The target is a polyketide cyclase/dehydrase from Alcanivoracaceae.

Target sequence: MFEIQTQIDIQASPARIWAILTDFAHFCEWNPFIVAAAGIARPGQILSLTLAVKPGRMMRFRPKVLHARASDKLVWRGRLLMPGLFDGEHCFTLSPLEDGSVRLSHSEQFRGLLVPLLRRGLERDTRAGFERMNQALRERAERHNRQAHR

Starting minibinder sequence: DDEDEELEDAVIEFLFAAEQGDLESIEQSLKQLIKLLKESKDKTSVATVKIVVLLVFKYLLKENKKSGHKDKKSSEELEKMIAAYMAAFFGEND

Backbone model:
Amino acid sequence: MFEIQTQIDIQASPARIWAILTDFAHFCEWNPFIVAAAGIARPGQILSLTLAVKPGRMMRFRPKVLHARASDKLVWRGRLLMPGLFDGEHCFTLSPLEDGSVRLSHSEQFRGLLVPLLRRGLERDTRAGFERMNQALRERAERHNRQAHR
Amino acid sequence: DDEDEELEDAVIEFLFAAEQGDLESIEQSLKQLIKLLKESKDKTSVATVKIVVLLVFKYLLKENKKSGHKDKKSSEELEKMIAAYMAAFFGEND
Repeated sequence: MFEIQTQIDIQASPARIWAILTDFAHFCEWNPFIVAAAGIARPGQILSLTLAVKPGRMMRFRPKVLHARASDKLVWRGRLLMPGLFDGEHCFTLSPLEDGSVRLSHSEQFRGLLVPLLRRGLERDTRAGFERMNQALRERAERHNRQAHR
Repeated sequence: DDEDEELEDAVIEFLFAAEQGDLESIEQSLKQLIKLLKESKDKTSVATVKIVVLLVFKYLLKENKKSGHKDKKSSEELEKMIAAYMAAFFGEND
């Protein structure tokens, strides 16, 4: 098992971050890593995701939502082709901080026969993708938050 | 590192082609993958990928049978690819 863990602090309410994070139909407007998405953030639902895993390389996944607690936690699990080759459990957690900001924890656990082969690329390219997504989410949430206060 | 990245990319392309079910793409990606497997010095990665390729073909044949109306031409093409793959790596000791 191999895990990527990233985090970012966002100056916006948990509800606003959740709304952006679960508005899959509009991911194409802001998300540089999950460039297209469709579905509903509800346990048992199957999402359709298109990931820009590295320059020039797109991959499509149809993960199943395992958890969706509004303003708190979103988890989905997906795989390449068949179970056991390359399986990923993707997790977002929102933690309110005392200063009024929210810490986003953005992680994924990888399992399967191909993990040892793919580990270096995951650590380099997928981690970078998570970090770009985190930054874009912060920018969109903080822009909408400022607009809402005005 | 470059050789590892080429093998990684080739494995991903093969899996992507298999998921789409496009026989031409599967065959093209398999040919590239066979080439890289023969050139690779990483015996552990080669062994893993060889097993994965067989599992993928078993999966593809199973999915063809499930499609409600068996596509004999597609199954024959997949079996030809399996035979070519087996000959490339197991022909002397079949």

All structures and binding outcomes here are computed predictions, and none has been measured.

The binder bearing Ile12Lys + Leu15Phe is predicted to perform far worse than the starting design. In binder helix 1, Lys12 keeps the contact with target Leu118 but trades packing on Met59 for a salt bridge to Asp125. Phe15 reaches beyond target Leu80 to Leu81, Leu85, Phe86 and Leu114. A charge in a greasy site or an oversized ring may outweigh the added contacts, but neither mutation is tested alone.

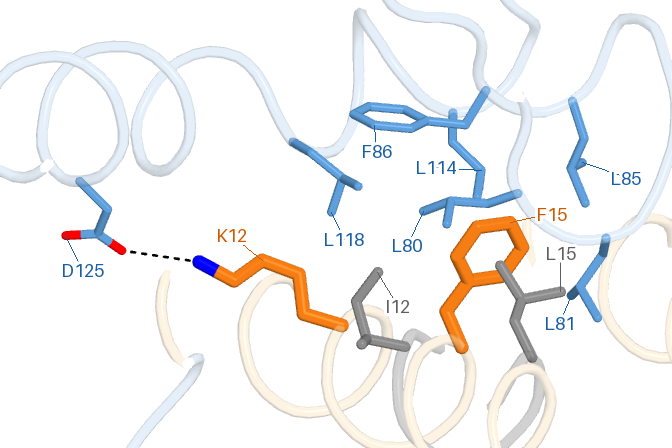
Ile12Lys + Leu15Phe near target Leu80, Phe86, Leu118 and Asp125, with old side chains gray, new ones orange and target residues blue. In every panel, a dashed line is a polar contact in that particular model; the text goes by what most predictions agree on, which may be fewer bonds.

The predicted effect of Ser45Met on target engagement is a large reduction. In binder helix 3, Ser45 only grazes target Leu117, whereas methionine packs against it. Binder Leu15 and Glu19 gain contacts, but Glu8 and Val11 both lose target Leu117, and Val11 also loses Leu114. The longer side chain may be crowding helix 1 off this patch.

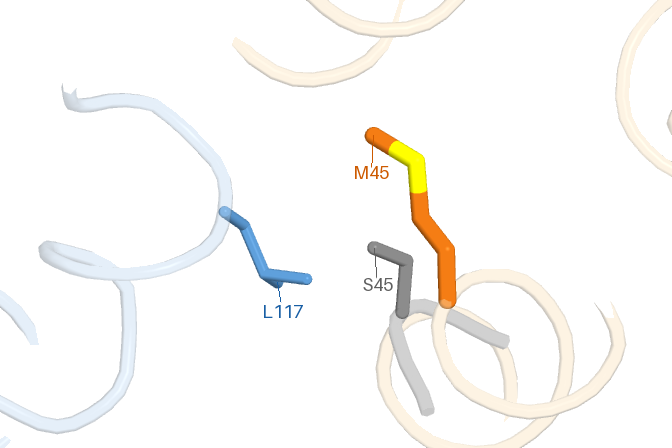
Ser45Met beside target Leu117.

Modelled binding after Leu7Trp deteriorates sharply. Both side chains rest on target Leu117 from helix 1. Neighbouring binder Glu8 leaves that leucine, gaining a hydrogen bond to the backbone of target Gly121 and a salt bridge to Arg124. The bulky indole may fit poorly, though the contacts do not explain so large a drop.

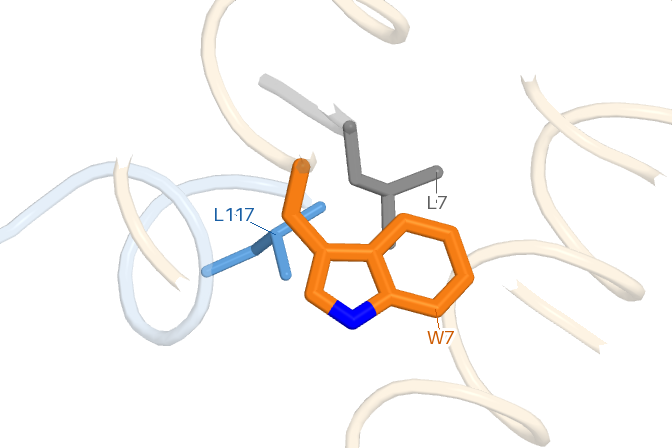
Leu7Trp beside target Leu117.

Asp9Tyr, applied to the starting design, yields a binder with about the same predicted affinity. Asp9 in helix 1 forms salt bridges with target Lys54 and Arg57. Tyrosine instead lies against both side chains, and binder Glu19 picks up target Leu81. Packing seems to make up for the lost charge pairs, and the starting design stays the best design so far.

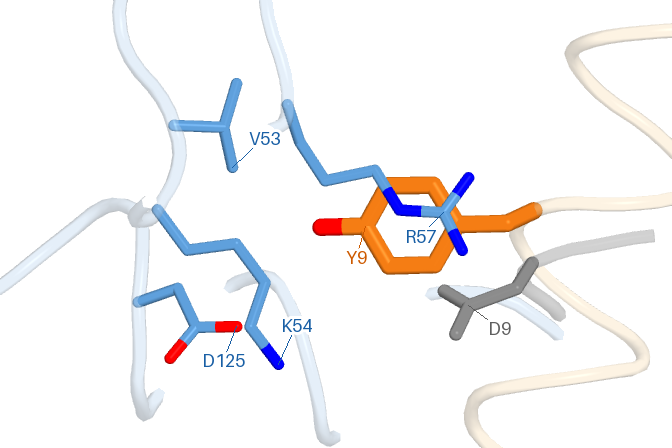
Asp9Tyr with target Val53, Lys54, Arg57 and Asp125.

The Phe16Gln variant is expected to gain affinity for the target. Phe16 in helix 1 hardly reaches target Met58 and Arg60, while glutamine hydrogen bonds to the backbone of both. An amide can donate and accept hydrogen bonds, which probably suits this exposed backbone better than a phenyl ring does. Binder Glu19 and Val52 also gain target Leu81 and Leu113, respectively, although binder Ile12 loses target Leu118 and binder Glu13 loses its salt bridge to target Arg57. The mutation is carried forward.

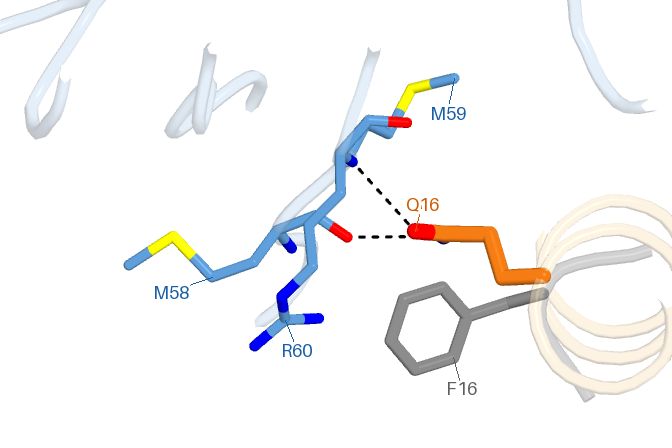
Phe16Gln alongside target Met58, Met59 and Arg60.

If Glu5Leu + Leu15His is introduced, the prediction is severe impairment relative to the best design so far. Binder Glu5 normally pairs with target Lys54 and Arg124, and binder Leu15 sits against target Leu80. The variant cannot be placed reliably on the target, so its contacts are unknown. Removing the charge, putting a polar ring among leucines, or both could be responsible.

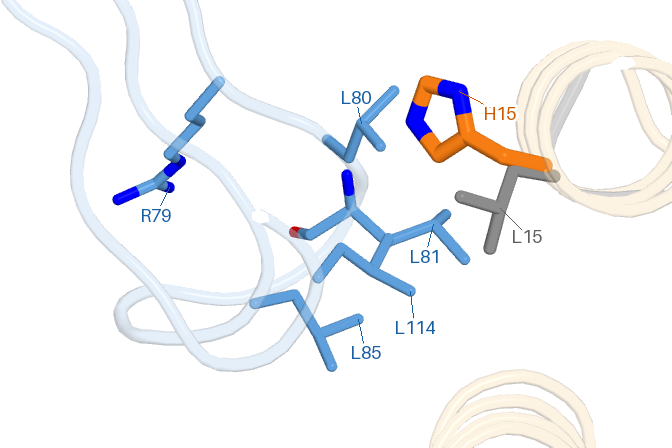
Leu15His, one mutation of the pair, with target Leu80, Leu81, Leu85 and Leu114.

The binder bearing Ile12Asp is predicted to fall far short of the best design so far. Ile12 lies against target Arg57 and Met59, and with aspartate no dependable binding arrangement emerges. Despite the nearby arginine, this site appears to need a nonpolar side chain, probably because burying a charge is costly. The earlier variant containing Lys12 fits that reading.

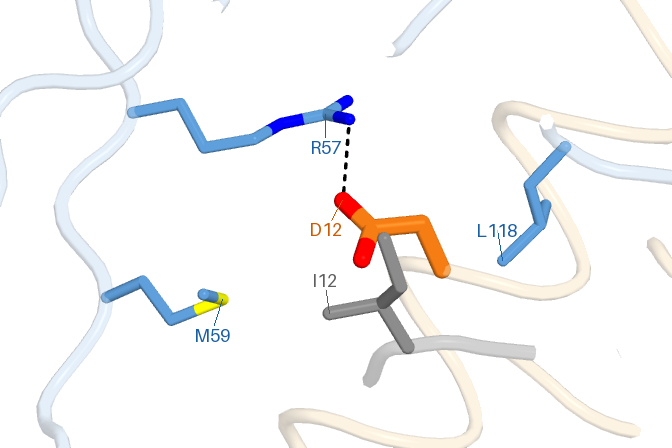
Ile12Asp with target Arg57, Met59 and Leu118.

Ile12Val + Leu55Lys leaves computed target engagement comparable to that of the best design so far, and is not kept. The smaller Val12 holds target Met59 but gives up Arg57. In binder helix 3, Leu55 only skims target Met82, Leu85 and Leu113, while lysine packs against Leu113 as binder Val52 loses it. Valine plausibly preserves the nonpolar character of position 12, though the two mutations could offset each other.

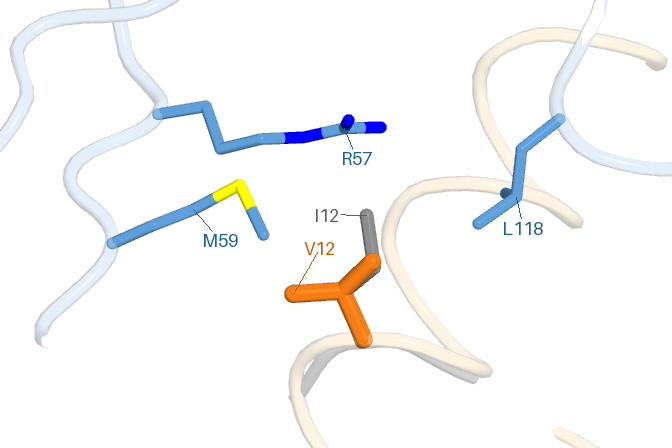
Ile12Val, one mutation of the pair, with target Arg57, Met59 and Leu118.

Predicted binding after Glu8Asp + Tyr59Phe deteriorates. Binder Glu8 touches target Leu117 and Leu118, but the shorter aspartate keeps only Leu118, and binder Val11 loses Leu117 too. In helix 3, Phe59 retains the tyrosine's contacts with target Leu81 and Met82. The cost may come from holding a carboxylate close to the leucines or from removing the hydroxyl, and this pair cannot separate the two.

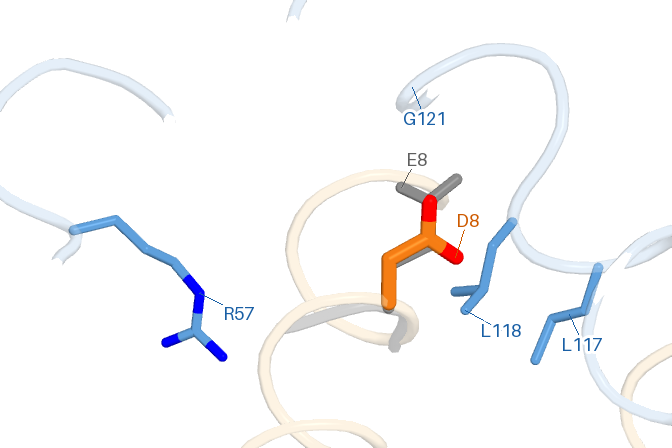
Glu8Asp, one mutation of the pair, with target Arg57, Leu117, Leu118 and Gly121.

Tyr59His yields a binder predicted to hold the target more loosely. Histidine still meets target Leu81 and Met82, but binder Glu8 and Val11 lose target Leu117, and binder Gln16 loses its hydrogen bond to target Met58. A smaller, more polar ring may cover this hydrophobic loop less well and subtly shift the binder.

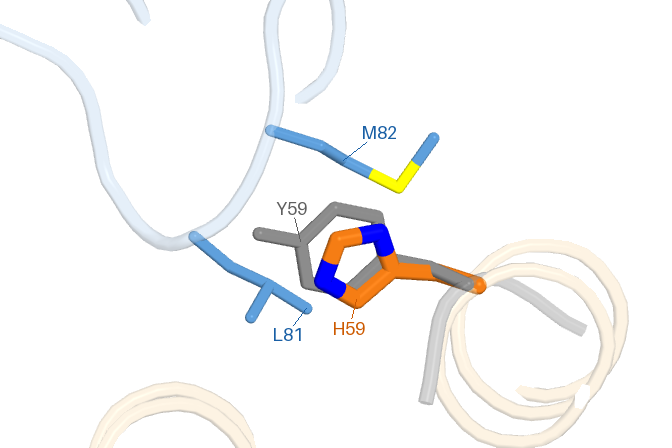
Tyr59His beside target Leu81 and Met82.

The Glu8Gly + Glu13Asp variant is expected to gain affinity over the best design so far. Gly8 gives up most of the contact with target Leu117 and Leu118, while Asp13 forms a salt bridge to target Arg57 where Glu13 has no steady partner. Binder Ile12 regains target Leu118 and binder Leu15 adds target Leu85. In exchange, binder Val11, Ile12 and Gln16 lose target Leu117, Arg57 and Met58, respectively. Clearing an acid from the leucine patch may let helix 1 settle better, and the new salt bridge may help, but neither effect is isolated. Both mutations are carried forward with Gln16.

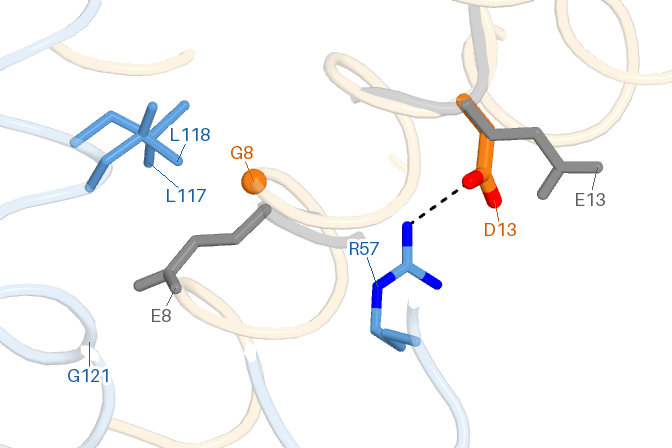
Glu8Gly + Glu13Asp with target Arg57, Leu117, Leu118 and Gly121.

If Val52Ala is introduced into this new design, predicted binding is essentially unchanged. Val52 in helix 3 nestles against target Leu85, Leu113 and Leu114, which alanine scarcely reaches. Binder Ile51 gains target Leu113, perhaps compensating, while binder Glu19 loses its hydrogen bond to the backbone of target Leu81. Valine stays, although it seems less essential than its contacts suggest.

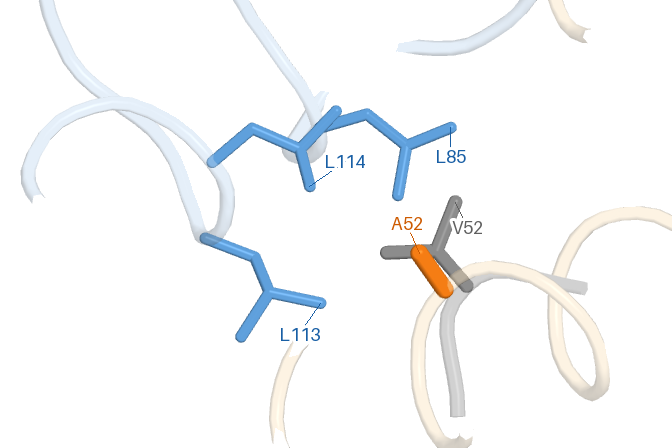
Val52Ala with target Leu85, Leu113 and Leu114.

The binder bearing Leu55Pro is predicted to underperform the best design so far. Leucine makes only glancing contacts, and proline just brushes target Met82. Packing rearranges elsewhere, with binder Leu7 leaving target Leu117 and binder Thr48 moving from target Leu113 to Leu117. Proline lacks the backbone amide hydrogen that a helix relies on, so distortion of helix 3 is a likely cause.

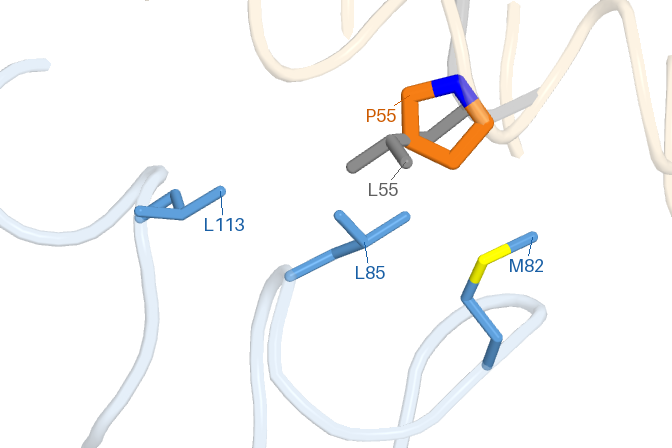
Leu55Pro with target Met82, Leu85 and Leu113.

Glu5Asp has little effect on computed target engagement and is not kept. The shorter acid in helix 1 retains the salt bridge to target Arg124 and loses the one to Lys54. That link appears dispensable, possibly because binder Asp9 also pairs with target Lys54.

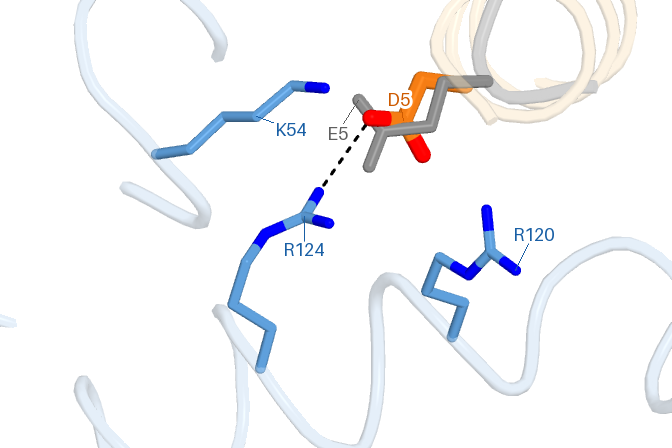
Glu5Asp with target Lys54, Arg120 and Arg124.

Tyr59Trp yields a binder predicted to be about equivalent to the best design so far. Tryptophan covers target Leu81 and Met82 as tyrosine does, while binder Glu19 loses its hydrogen bond to target Leu81 and binder Val52 loses target Leu113. This loop seems to accept a larger aromatic ring without rewarding it, and Tyr59 stays.

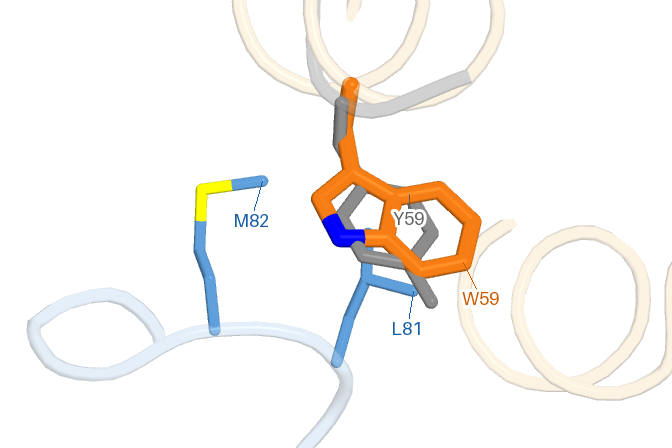
Tyr59Trp beside target Leu81 and Met82.

The best design overall carries Glu8Gly + Glu13Asp + Phe16Gln. It is predicted to bind better than the starting design, and its interface is modelled with confidence.

Final sequence: DDEDEELGDAVIDFLQAAEQGDLESIEQSLKQLIKLLKESKDKTSVATVKIVVLLVFKYLLKENKKSGHKDKKSSEELEKMIAAYMAAFFGEND

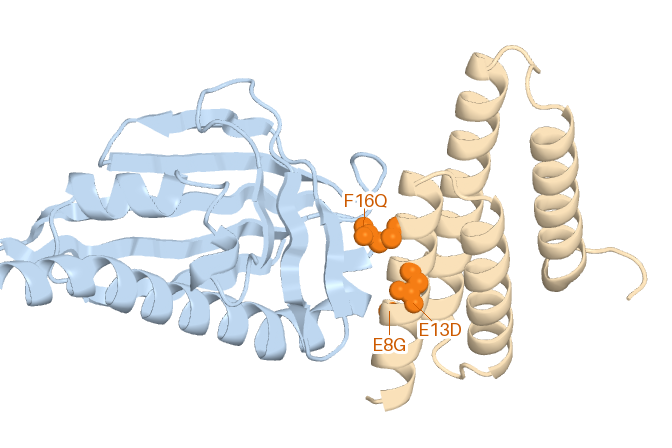
The whole final complex, with the target pale blue, the binder pale orange and the side chains that differ from the start as orange spheres.

Against this target, the predictions favor a binder that covers the leucine-rich surface with moderately sized nonpolar side chains and places polar groups at its edges. Helix 1 carries most of the interface. Binder Leu7 and Val11 meet target Leu117 and Leu114, binder Ile12 meets target Met59 and Leu118, and binder Leu15 and Ala18 cover target Leu80, Leu81 and Leu85. From helix 3, Thr48, Val52, Val56 and Tyr59 extend that cover. Position 52 tolerates alanine, and position 59 does best with tyrosine or tryptophan.

At the edges, the clearest predicted gain from a single mutation is glutamine at binder position 16, which hydrogen bonds to the target backbone at Arg60. Acids at binder positions 5, 9 and 13 complement target Lys54, Arg57 and Arg124, though position 5 accepts either acid and position 9 also accepts tyrosine. Gly8 and Asp13 are favored as a pair.

The predictions argue against a charge at binder position 12, tryptophan at 7, methionine at 45, proline at 55 and histidine at 59. Leucine remains the safest choice at 15, although its replacements appear only in paired mutations. Extra contacts alone are a poor guide, since several variants that add them are predicted to bind much more weakly.